The starting design is a 125-residue nanobody (VHH) modelled against a protease complex subunit PrcB family protein from Thermoanaerobacterium. Structures and binding outcomes alike are computed, and none is measured.

Target sequence: MNNEEVIHMMLKKATTLPQNVQDVLNKMLDHQDYSLVSSNGLYYIIATRGEMRTSGYSINIDDAKIIKDSDDTTLEVNVSYVNPARDSYVSQVLTYPHDVKSFTYDGKITKVIINTKVGRNITKVNYIKM

Starting nanobody: QVQLVESGGGVVQPGRSLRLSCAASGSISGIFKMGWYRQAPGKQRELVASIGVYSGRTNYADSVKGRFTISRDNSKNTMYLQMNSLKPEDTAVYYCYAASYNPSIAREYGVYTYWGQGTQVTVSS

Folding the sequences together gives this model.
Amino acid sequence: MNNEEVIHMMLKKATTLPQNVQDVLNKMLDHQDYSLVSSNGLYYIIATRGEMRTSGYSINIDDAKIIKDSDDTTLEVNVSYVNPARDSYVSQVLTYPHDVKSFTYDGKITKVIINTKVGRNITKVNYIKM
Amino acid sequence: QVQLVESGGGVVQPGRSLRLSCAASGSISGIFKMGWYRQAPGKQRELVASIGVYSGRTNYADSVKGRFTISRDNSKNTMYLQMNSLKPEDTAVYYCYAASYNPSIAREYGVYTYWGQGTQVTVSS
Repeated sequence: MNNEEVIHMMLKKATTLPQNVQDVLNKMLDHQDYSLVSSNGLYYIIATRGEMRTSGYSINIDDAKIIKDSDDTTLEVNVSYVNPARDSYVSQVLTYPHDVKSFTYDGKITKVIINTKVGRNITKVNYIKM
Repeated sequence: QVQLVESGGGVVQPGRSLRLSCAASGSISGIFKMGWYRQAPGKQRELVASIGVYSGRTNYADSVKGRFTISRDNSKNTMYLQMNSLKPEDTAVYYCYAASYNPSIAREYGVYTYWGQGTQVTVSS
């Protein structure tokens, strides 16, 4: 823990995607996955849930931080999943919940950690090596 | 607009095979997933198999694993379902579907699903 630098990133909703980011999203929409893609001075965090049988499912990239130590620059990302409540009306249509956020960082990210949250359930830690 | 045309359905005896085809045409560049649902009379529709256009990932319903194989010919924009060891329980209308992503549409409406007309598969002795 000593000598760690922590920088909280300003995440922006990415509504217009560069082609290379869109190509990665297209490969991911059909399944659950995470990716970090750089384009034109920005980093893009992509999170997908795959095919859901109804409406009412969503995913949000909540926040991210850079943790810098002697050998690694780690991006740690928190992601929330929302499932439909058992009592809710949902549309019987196929959906592909996803989220894309961008941020600026003038440095190389060497490691990515994804923490996931579903309601109050235990946070799952995932590694994505670049 | 995407158009999907199914073919290959029919009547077969138990234990035999059929191959379904689904040809996609129109504005197909955004299609990222294709697959098959089926619906028997009086039952809810159910996923049979799907394939990711870019990922190559496949998914199968438990009831068809080991018997059915989904595949795609990229050069013809055509998806296939090889159905082996058919059982009477496989009798249904089989619907092809495709999911497409259009980045020009607001994110909430950026994904659209298209359906074929259905093809009947009947397995009986």

Numbering runs sequentially along each chain, without an antibody scheme. The nanobody lies across a target helix and nearby loops. Its Phe32, Tyr54 and Tyr101 rest on the helix, while its Ser55 and Arg57 hydrogen-bond to target Asp30 and His31, respectively. Binder Lys33 and Tyr97 engage target Glu51. Framework residues Tyr37 and Trp115 meet target Leu94, and CDR3 residues Ala99 and Val111 meet target Tyr96. Each variant mutates the binder and is compared with the baseline, the best design so far.

## Variant 1: positions 97 and 107

The mutations are p.Tyr97Arg and p.Arg107Gly, both in CDR3. Tyr97 hydrogen-bonds to target Glu51 and lies against Leu94; Arg107 has no lasting contact. The predicted hold is neither tighter nor looser, so the baseline stays. Arg97 keeps target Leu94 and hydrogen-bonds to Tyr96, perhaps offsetting the loss of Glu51 and of framework packing on Leu94.

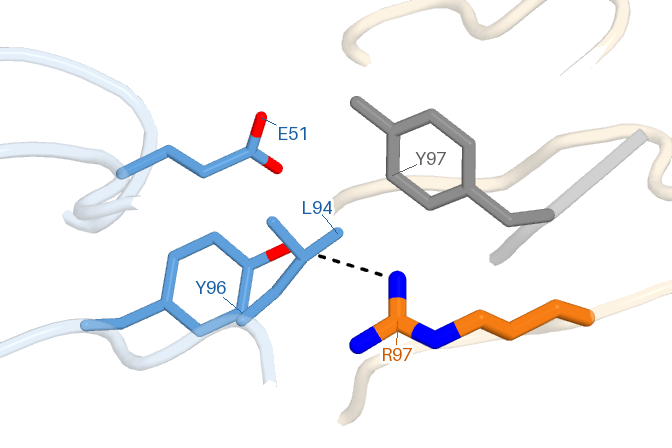
The p.Tyr97Arg site with target Glu51, Leu94 and Tyr96; close-ups show the old side chain gray, the new one orange and target residues blue. Here and below, any dashes link polar atoms that lie close in one sampled model; only those that persist from model to model count as bonds in the text.

## Variant 2: positions 32 and 107

Here p.Phe32Met accompanies p.Arg107Gln. Phe32, in CDR1, nestles against target Leu29, Asp30 and Tyr96, whereas Arg107 is free of the interface. Bearing both substitutions, the binder is predicted to bind far less strongly. No reliable binding arrangement emerges. Replacing a rigid ring with a flexible chain is the likelier cause, although neither mutation is tested alone.

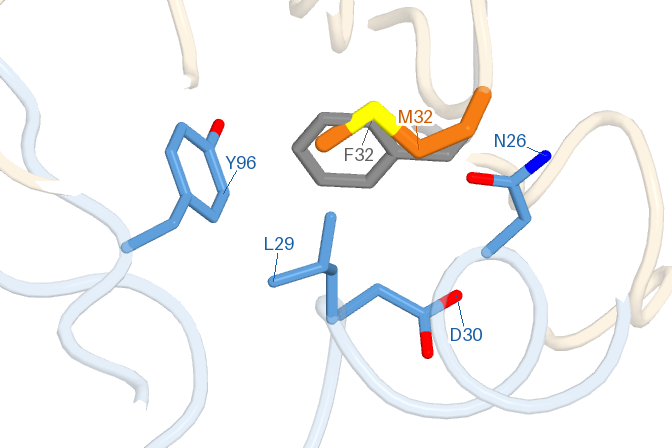
The p.Phe32Met site with target Asn26, Leu29, Asp30 and Tyr96.

## Variant 3: positions 52 and 97

This variant combines p.Gly52Pro, at a CDR2 residue grazing target Asp30, with p.Tyr97Ile, at the partner of target Glu51 and Leu94. Checked in silico, it looks like a downgrade. Ile97 has no stable contact, the nanobody shifts, and its Lys33 and Ser55 lose target Asp30. Isoleucine may be too short, and proline may also distort CDR2.

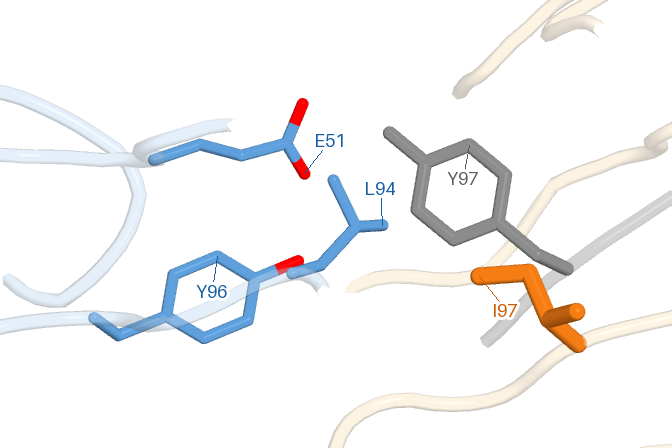
The p.Tyr97Ile site with target Glu51, Leu94 and Tyr96.

## Variant 4: position 99

The mutation p.Ala99Tyr enlarges a CDR3 residue lying against target Tyr96. The predicted outcome is a binder much looser than the baseline. Tyr99 still touches that ring, but the nanobody moves, breaking the bond from its Tyr97 to target Glu51 and the packing of its Tyr37 on target Leu94. The space probably cannot take so large a side chain.

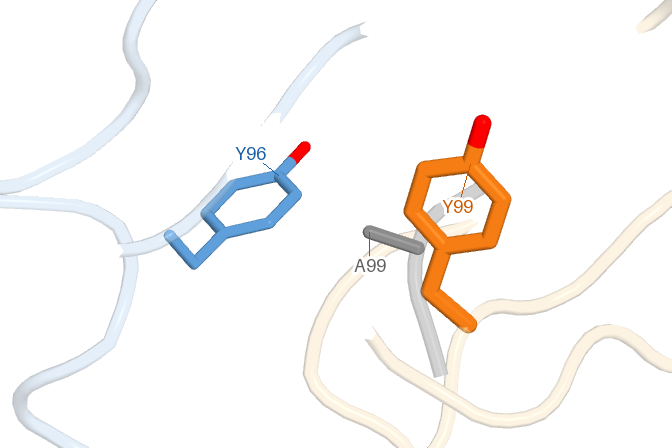
The p.Ala99Tyr site with target Tyr96.

## Variant 5: position 106

The change is p.Ala106Gly, at a CDR3 residue with no persistent target contact. The modelled hold becomes tighter, and this variant becomes the baseline. Gly106 also stays clear of the target, but binder Tyr101 gains target Asn26 and binder Val111 gains target Leu29. Glycine's backbone freedom may let the loop settle against the helix.

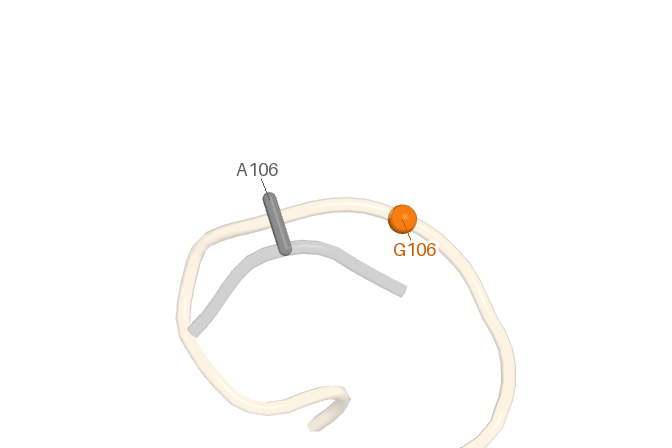
The p.Ala106Gly site, with no target residue near enough to be drawn.

## Variant 6: positions 29 and 101

The mutations p.Ser29Thr and p.Tyr101Glu alter a CDR1 serine that brushes target Asn26 and a CDR3 tyrosine covering target Gln22, Leu25, Asn26 and Leu29. With these substitutions, the binder is expected to bind less strongly. Thr29 has no regular contact, and Glu101 retains only target Leu29. A carboxylate is plausibly a poor cover for leucines, though the threonine may contribute.

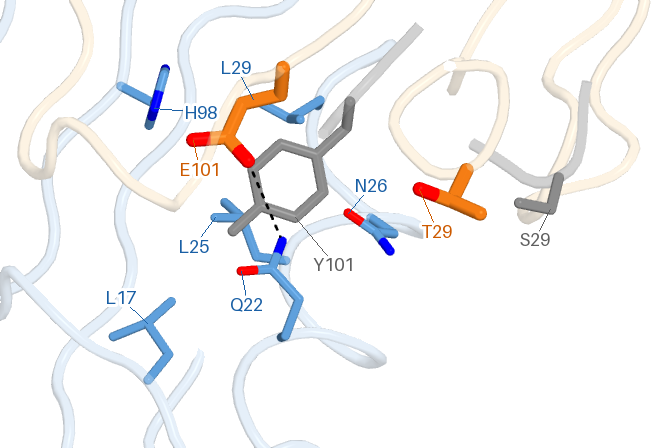
The p.Tyr101Glu and p.Ser29Thr sites with target Gln22, Leu25, Asn26 and Leu29.

## Variant 7: positions 32 and 101

Here p.Phe32Tyr and p.Tyr101Ile alter rings that share target Asn26 and Leu29. In silico, the pair looks like a large downgrade. Tyr32 keeps the phenylalanine's partners, Ile101 loses target Gln22, and binder Trp115 leaves target Leu94, although binder Tyr109 gains hydrogen bonds. The added hydroxyl or isoleucine's branching near the backbone may fit poorly; the contacts do not explain so large a drop.

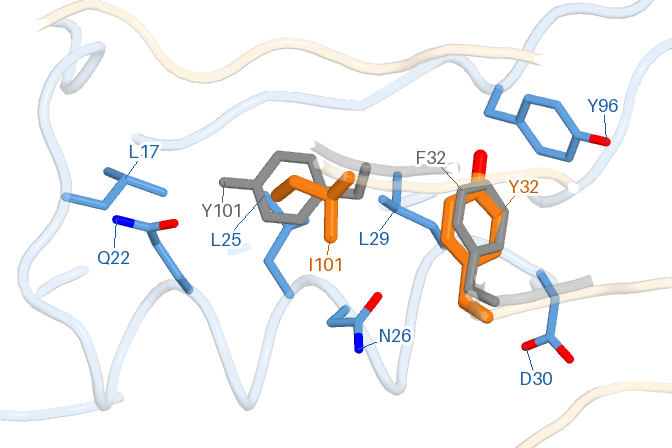
The p.Tyr101Ile and p.Phe32Tyr sites with target Gln22, Leu25, Asn26, Leu29, Asp30 and Tyr96.

## Variant 8: positions 97 and 113

The mutation p.Tyr97Thr shortens the partner of target Glu51 and Leu94, while p.Thr113Ser trims a CDR3 residue skimming target Leu94 and Tyr96. The computed result is a binder far looser than the baseline. Ser113 hydrogen-bonds to the backbone of target Leu94, but Thr97 makes no lasting contact. With isoleucine also falling short and arginine tolerated, reach appears to matter at position 97.

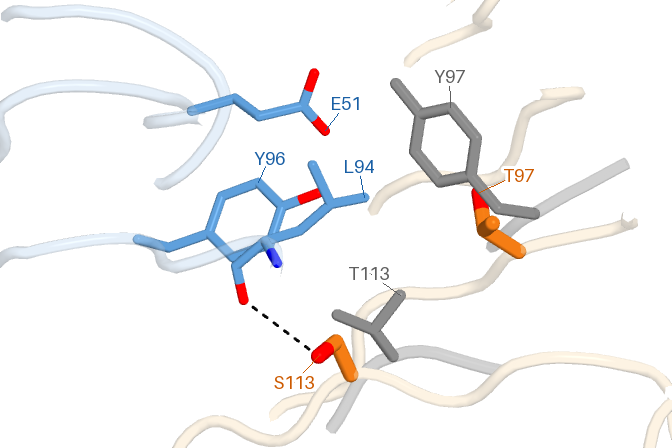
The p.Tyr97Thr and p.Thr113Ser sites with target Glu51, Leu94 and Tyr96.

## Variant 9: position 109

The change is p.Tyr109Arg, in CDR3, where the tyrosine hydrogen-bonds to target Lys13 and rests against it and His98. The predicted hold is essentially unaltered, and the baseline stays. Arg109 keeps target His98 but brings positive charge near Lys13. A new hydrogen bond from the backbone of binder Arg45 to target Arg53 may partly compensate.

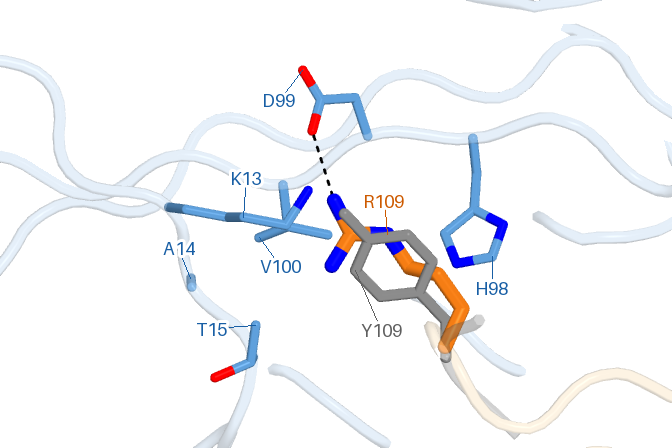
The p.Tyr109Arg site with target Lys13, Thr15 and His98.

## Variant 10: positions 54 and 55

The mutations p.Tyr54Phe and p.Ser55Thr are neighbours in CDR2. Tyr54 lies on target Asn26 and Lys27, and Ser55 hydrogen-bonds to target Asp30. Carrying both, the binder is predicted to bind more strongly, and the pair joins p.Ala106Gly in the baseline. Phe54 preserves the ring's contacts, while Thr55 keeps the hydrogen bond and adds packing against Asp30. Its methyl group may help, but the credit cannot be divided.

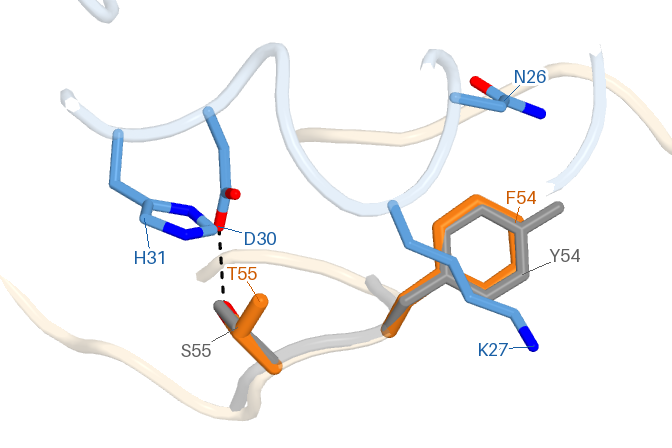
The p.Tyr54Phe and p.Ser55Thr sites with target Asn26, Lys27, Asp30 and His31.

## Variant 11: positions 103 and 108

In CDR3, p.Pro103Ile replaces a residue touching target Gln22, and p.Glu108Tyr one that just reaches target Lys13. Evaluated in silico, the pair looks like a step down. Yet Ile103 adds target Leu17, and Tyr108 packs against target Leu17, Leu25 and His98 and hydrogen-bonds to His98 and the Thr15 backbone. Binder Lys33 loses its packing on target Glu51, but the contacts otherwise offer little explanation.

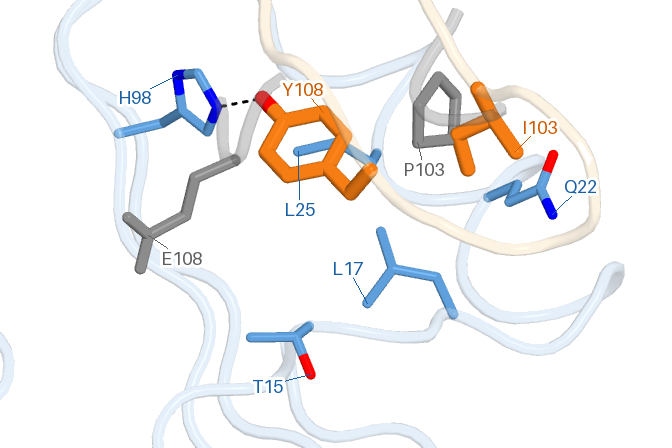
The p.Glu108Tyr and p.Pro103Ile sites with target Thr15, Leu17, Gln22, Leu25 and His98, the old binder laid onto the new pose.

## Variant 12: position 103

Now p.Pro103Ile is tested alone, again replacing the proline beside target Gln22. The prediction is a binder looser than the baseline. Ile103 still touches Gln22, so the cost may lie in losing proline's restraint on the loop. This mutation could also account for the preceding result.

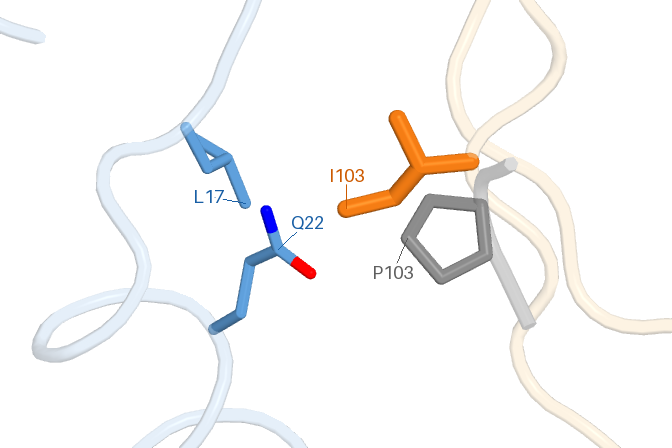
The p.Pro103Ile site with target Leu17 and Gln22.

## Variant 13: position 54

The change is p.Phe54Gly, removing the ring that lies over target Asn26 and Lys27. The computed hold loosens. Gly54 has no stable contact, and a new hydrogen bond from the backbone of binder Gly30 to target Asn26 apparently cannot replace the surface the ring covered.

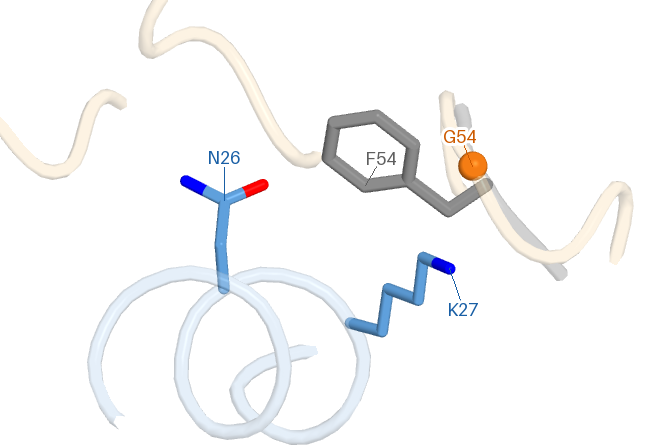
The p.Phe54Gly site with target Asn26 and Lys27.

## Variant 14: positions 57 and 103

Here p.Arg57His, at a CDR2 residue resting on target His31, accompanies p.Pro103Ile, beside target Gln22. So substituted, the binder is predicted to bind less strongly. Neither new residue maintains a target contact. Histidine may lack arginine's reach, but its share is uncertain because p.Pro103Ile is unfavorable alone.

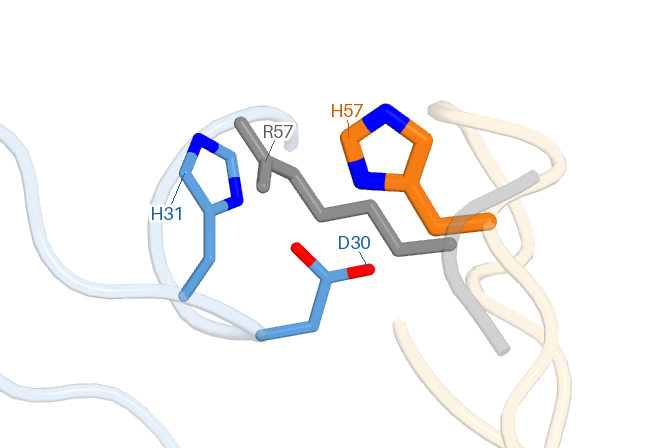
The p.Arg57His site with target Asp30 and His31.

## Variant 15: positions 33 and 101

The mutations are p.Lys33Leu and p.Tyr101Leu. Lys33, in CDR1, touches target Asp30 and forms a salt bridge with Glu51; Tyr101 covers the target helix from Gln22 to Leu29. Checked in silico, the pair looks like an upgrade and enters the baseline. Both leucines preserve the earlier packing, although the salt bridge disappears. The backbones of binder Ser104 and Tyr109 gain hydrogen bonds to target Gln22 and Thr15, respectively, while binder Pro103 leaves Gln22. A smaller nonpolar residue at 101 may let CDR3 sit closer, but neither mutation is isolated.

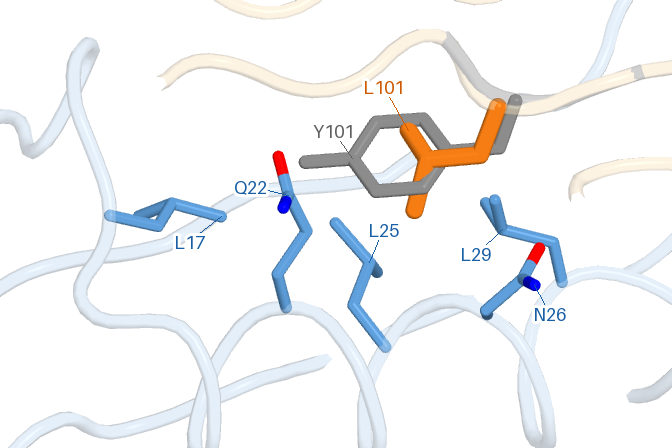
The p.Tyr101Leu site with target Leu17, Gln22, Leu25, Asn26 and Leu29.

## Variant 16: position 32

The mutation p.Phe32Asp replaces the ring set among target Asn26, Leu29, Asp30 and Tyr96. The predicted outcome is a binder much looser than the baseline, with no dependable placement on the target. Aspartate removes nonpolar bulk and would put negative charge beside target Asp30. Together with the methionine and tyrosine variants, this suggests a site closely fitted to phenylalanine.

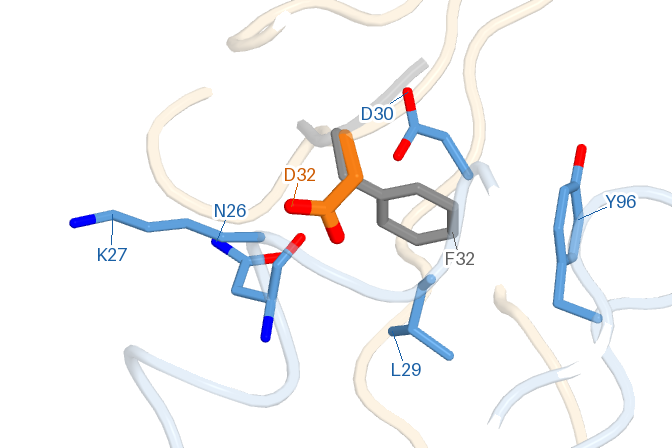
The p.Phe32Asp site with target Asn26, Leu29, Asp30 and Tyr96, the variant laid onto the earlier design's pose.

## Variant 17: positions 55 and 101

The changes are p.Thr55Ile, at the residue bonded to target Asp30, and p.Leu101Thr, at the leucine spanning the target helix. The modelled hold is far looser. Ile55 lacks a hydroxyl for Asp30 and only grazes target His31. Thr101 hydrogen-bonds to target Asn26 but gives up the helix packing, and binder Ser104 loses target Gln22. Either mismatch in polarity could be responsible.

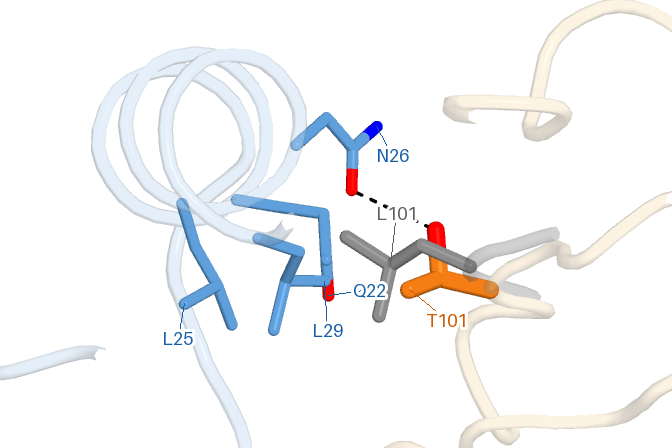
The p.Leu101Thr site with target Gln22, Leu25, Asn26 and Leu29.

## Variant 18: positions 105 and 111

In CDR3, p.Ile105Tyr alters a residue without lasting contacts, and p.Val111His one lying against target Tyr96. Bearing both, the binder is expected to bind far less strongly. Tyr105 stays off the target, while His111 keeps Tyr96 and hydrogen-bonds to the target's Leu94 backbone. However, binder Phe32 and Tyr97 lose packing on target Asp30 and Glu51, respectively. The larger histidine may crowd them, although an effect of Tyr105 on the loop remains possible.

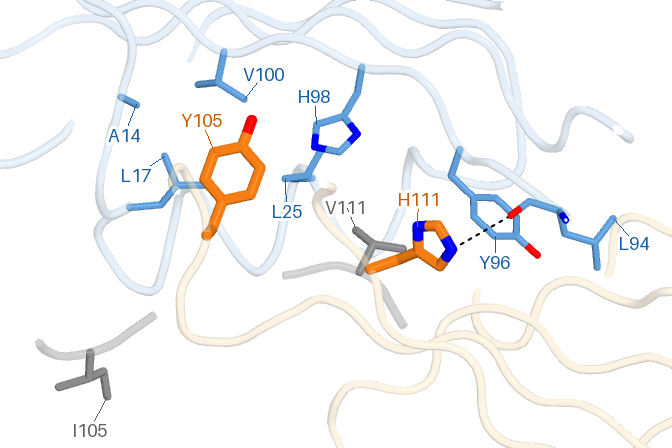
The p.Val111His and p.Ile105Tyr sites with target Leu94, Tyr96 and His98.

## The resulting design and the target's preferences

The best design is variant 15, which carries p.Lys33Leu, p.Tyr54Phe, p.Ser55Thr, p.Tyr101Leu and p.Ala106Gly. It is predicted to bind far better than the starting design, with a confidently modelled interface.

Final nanobody: QVQLVESGGGVVQPGRSLRLSCAASGSISGIFLMGWYRQAPGKQRELVASIGVFTGRTNYADSVKGRFTISRDNSKNTMYLQMNSLKPEDTAVYYCYAASLNPSIGREYGVYTYWGQGTQVTVSS

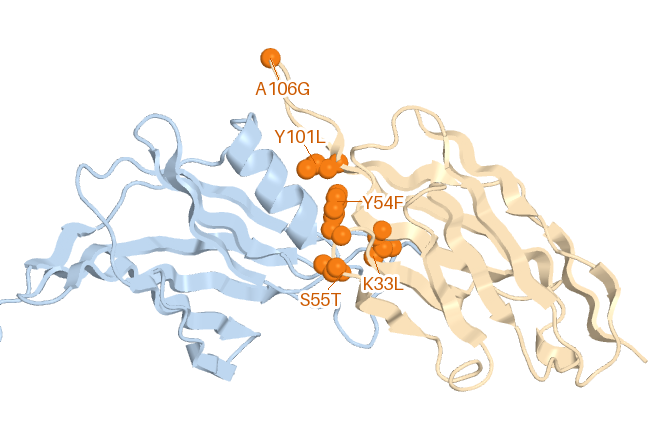
The final complex, with the target pale blue, the binder pale orange and side chains that differ from the start as orange spheres.

The predictions favor nonpolar cover for the target helix: phenylalanine at binder position 32, a ring at 54, and leucine at 101, supported only in combination with leucine at 33. Target Asp30 appears to suit a small hydroxyl-bearing residue at binder position 55. Position 97 seems to need a long side chain such as tyrosine to reach target Glu51 and Leu94, whereas the salt bridge from position 33 is dispensable. Beside target Tyr96, the models favor compact residues, alanine at binder position 99 and probably valine at 111. Within CDR3, they prefer proline at 103 and glycine at 106, in a loop whose Ser104 and Tyr109 bond to the target around Thr15, Leu17, Gln22 and His98.

The predictions argue against replacing binder Phe32, enlarging Ala99 to tyrosine or stripping the ring from position 54. Less certainly, because these mutations come in pairs, they disfavor short branched residues at 97 and glutamate, threonine or isoleucine at 101. Added contacts are a poor guide when they come at the expense of the existing fit.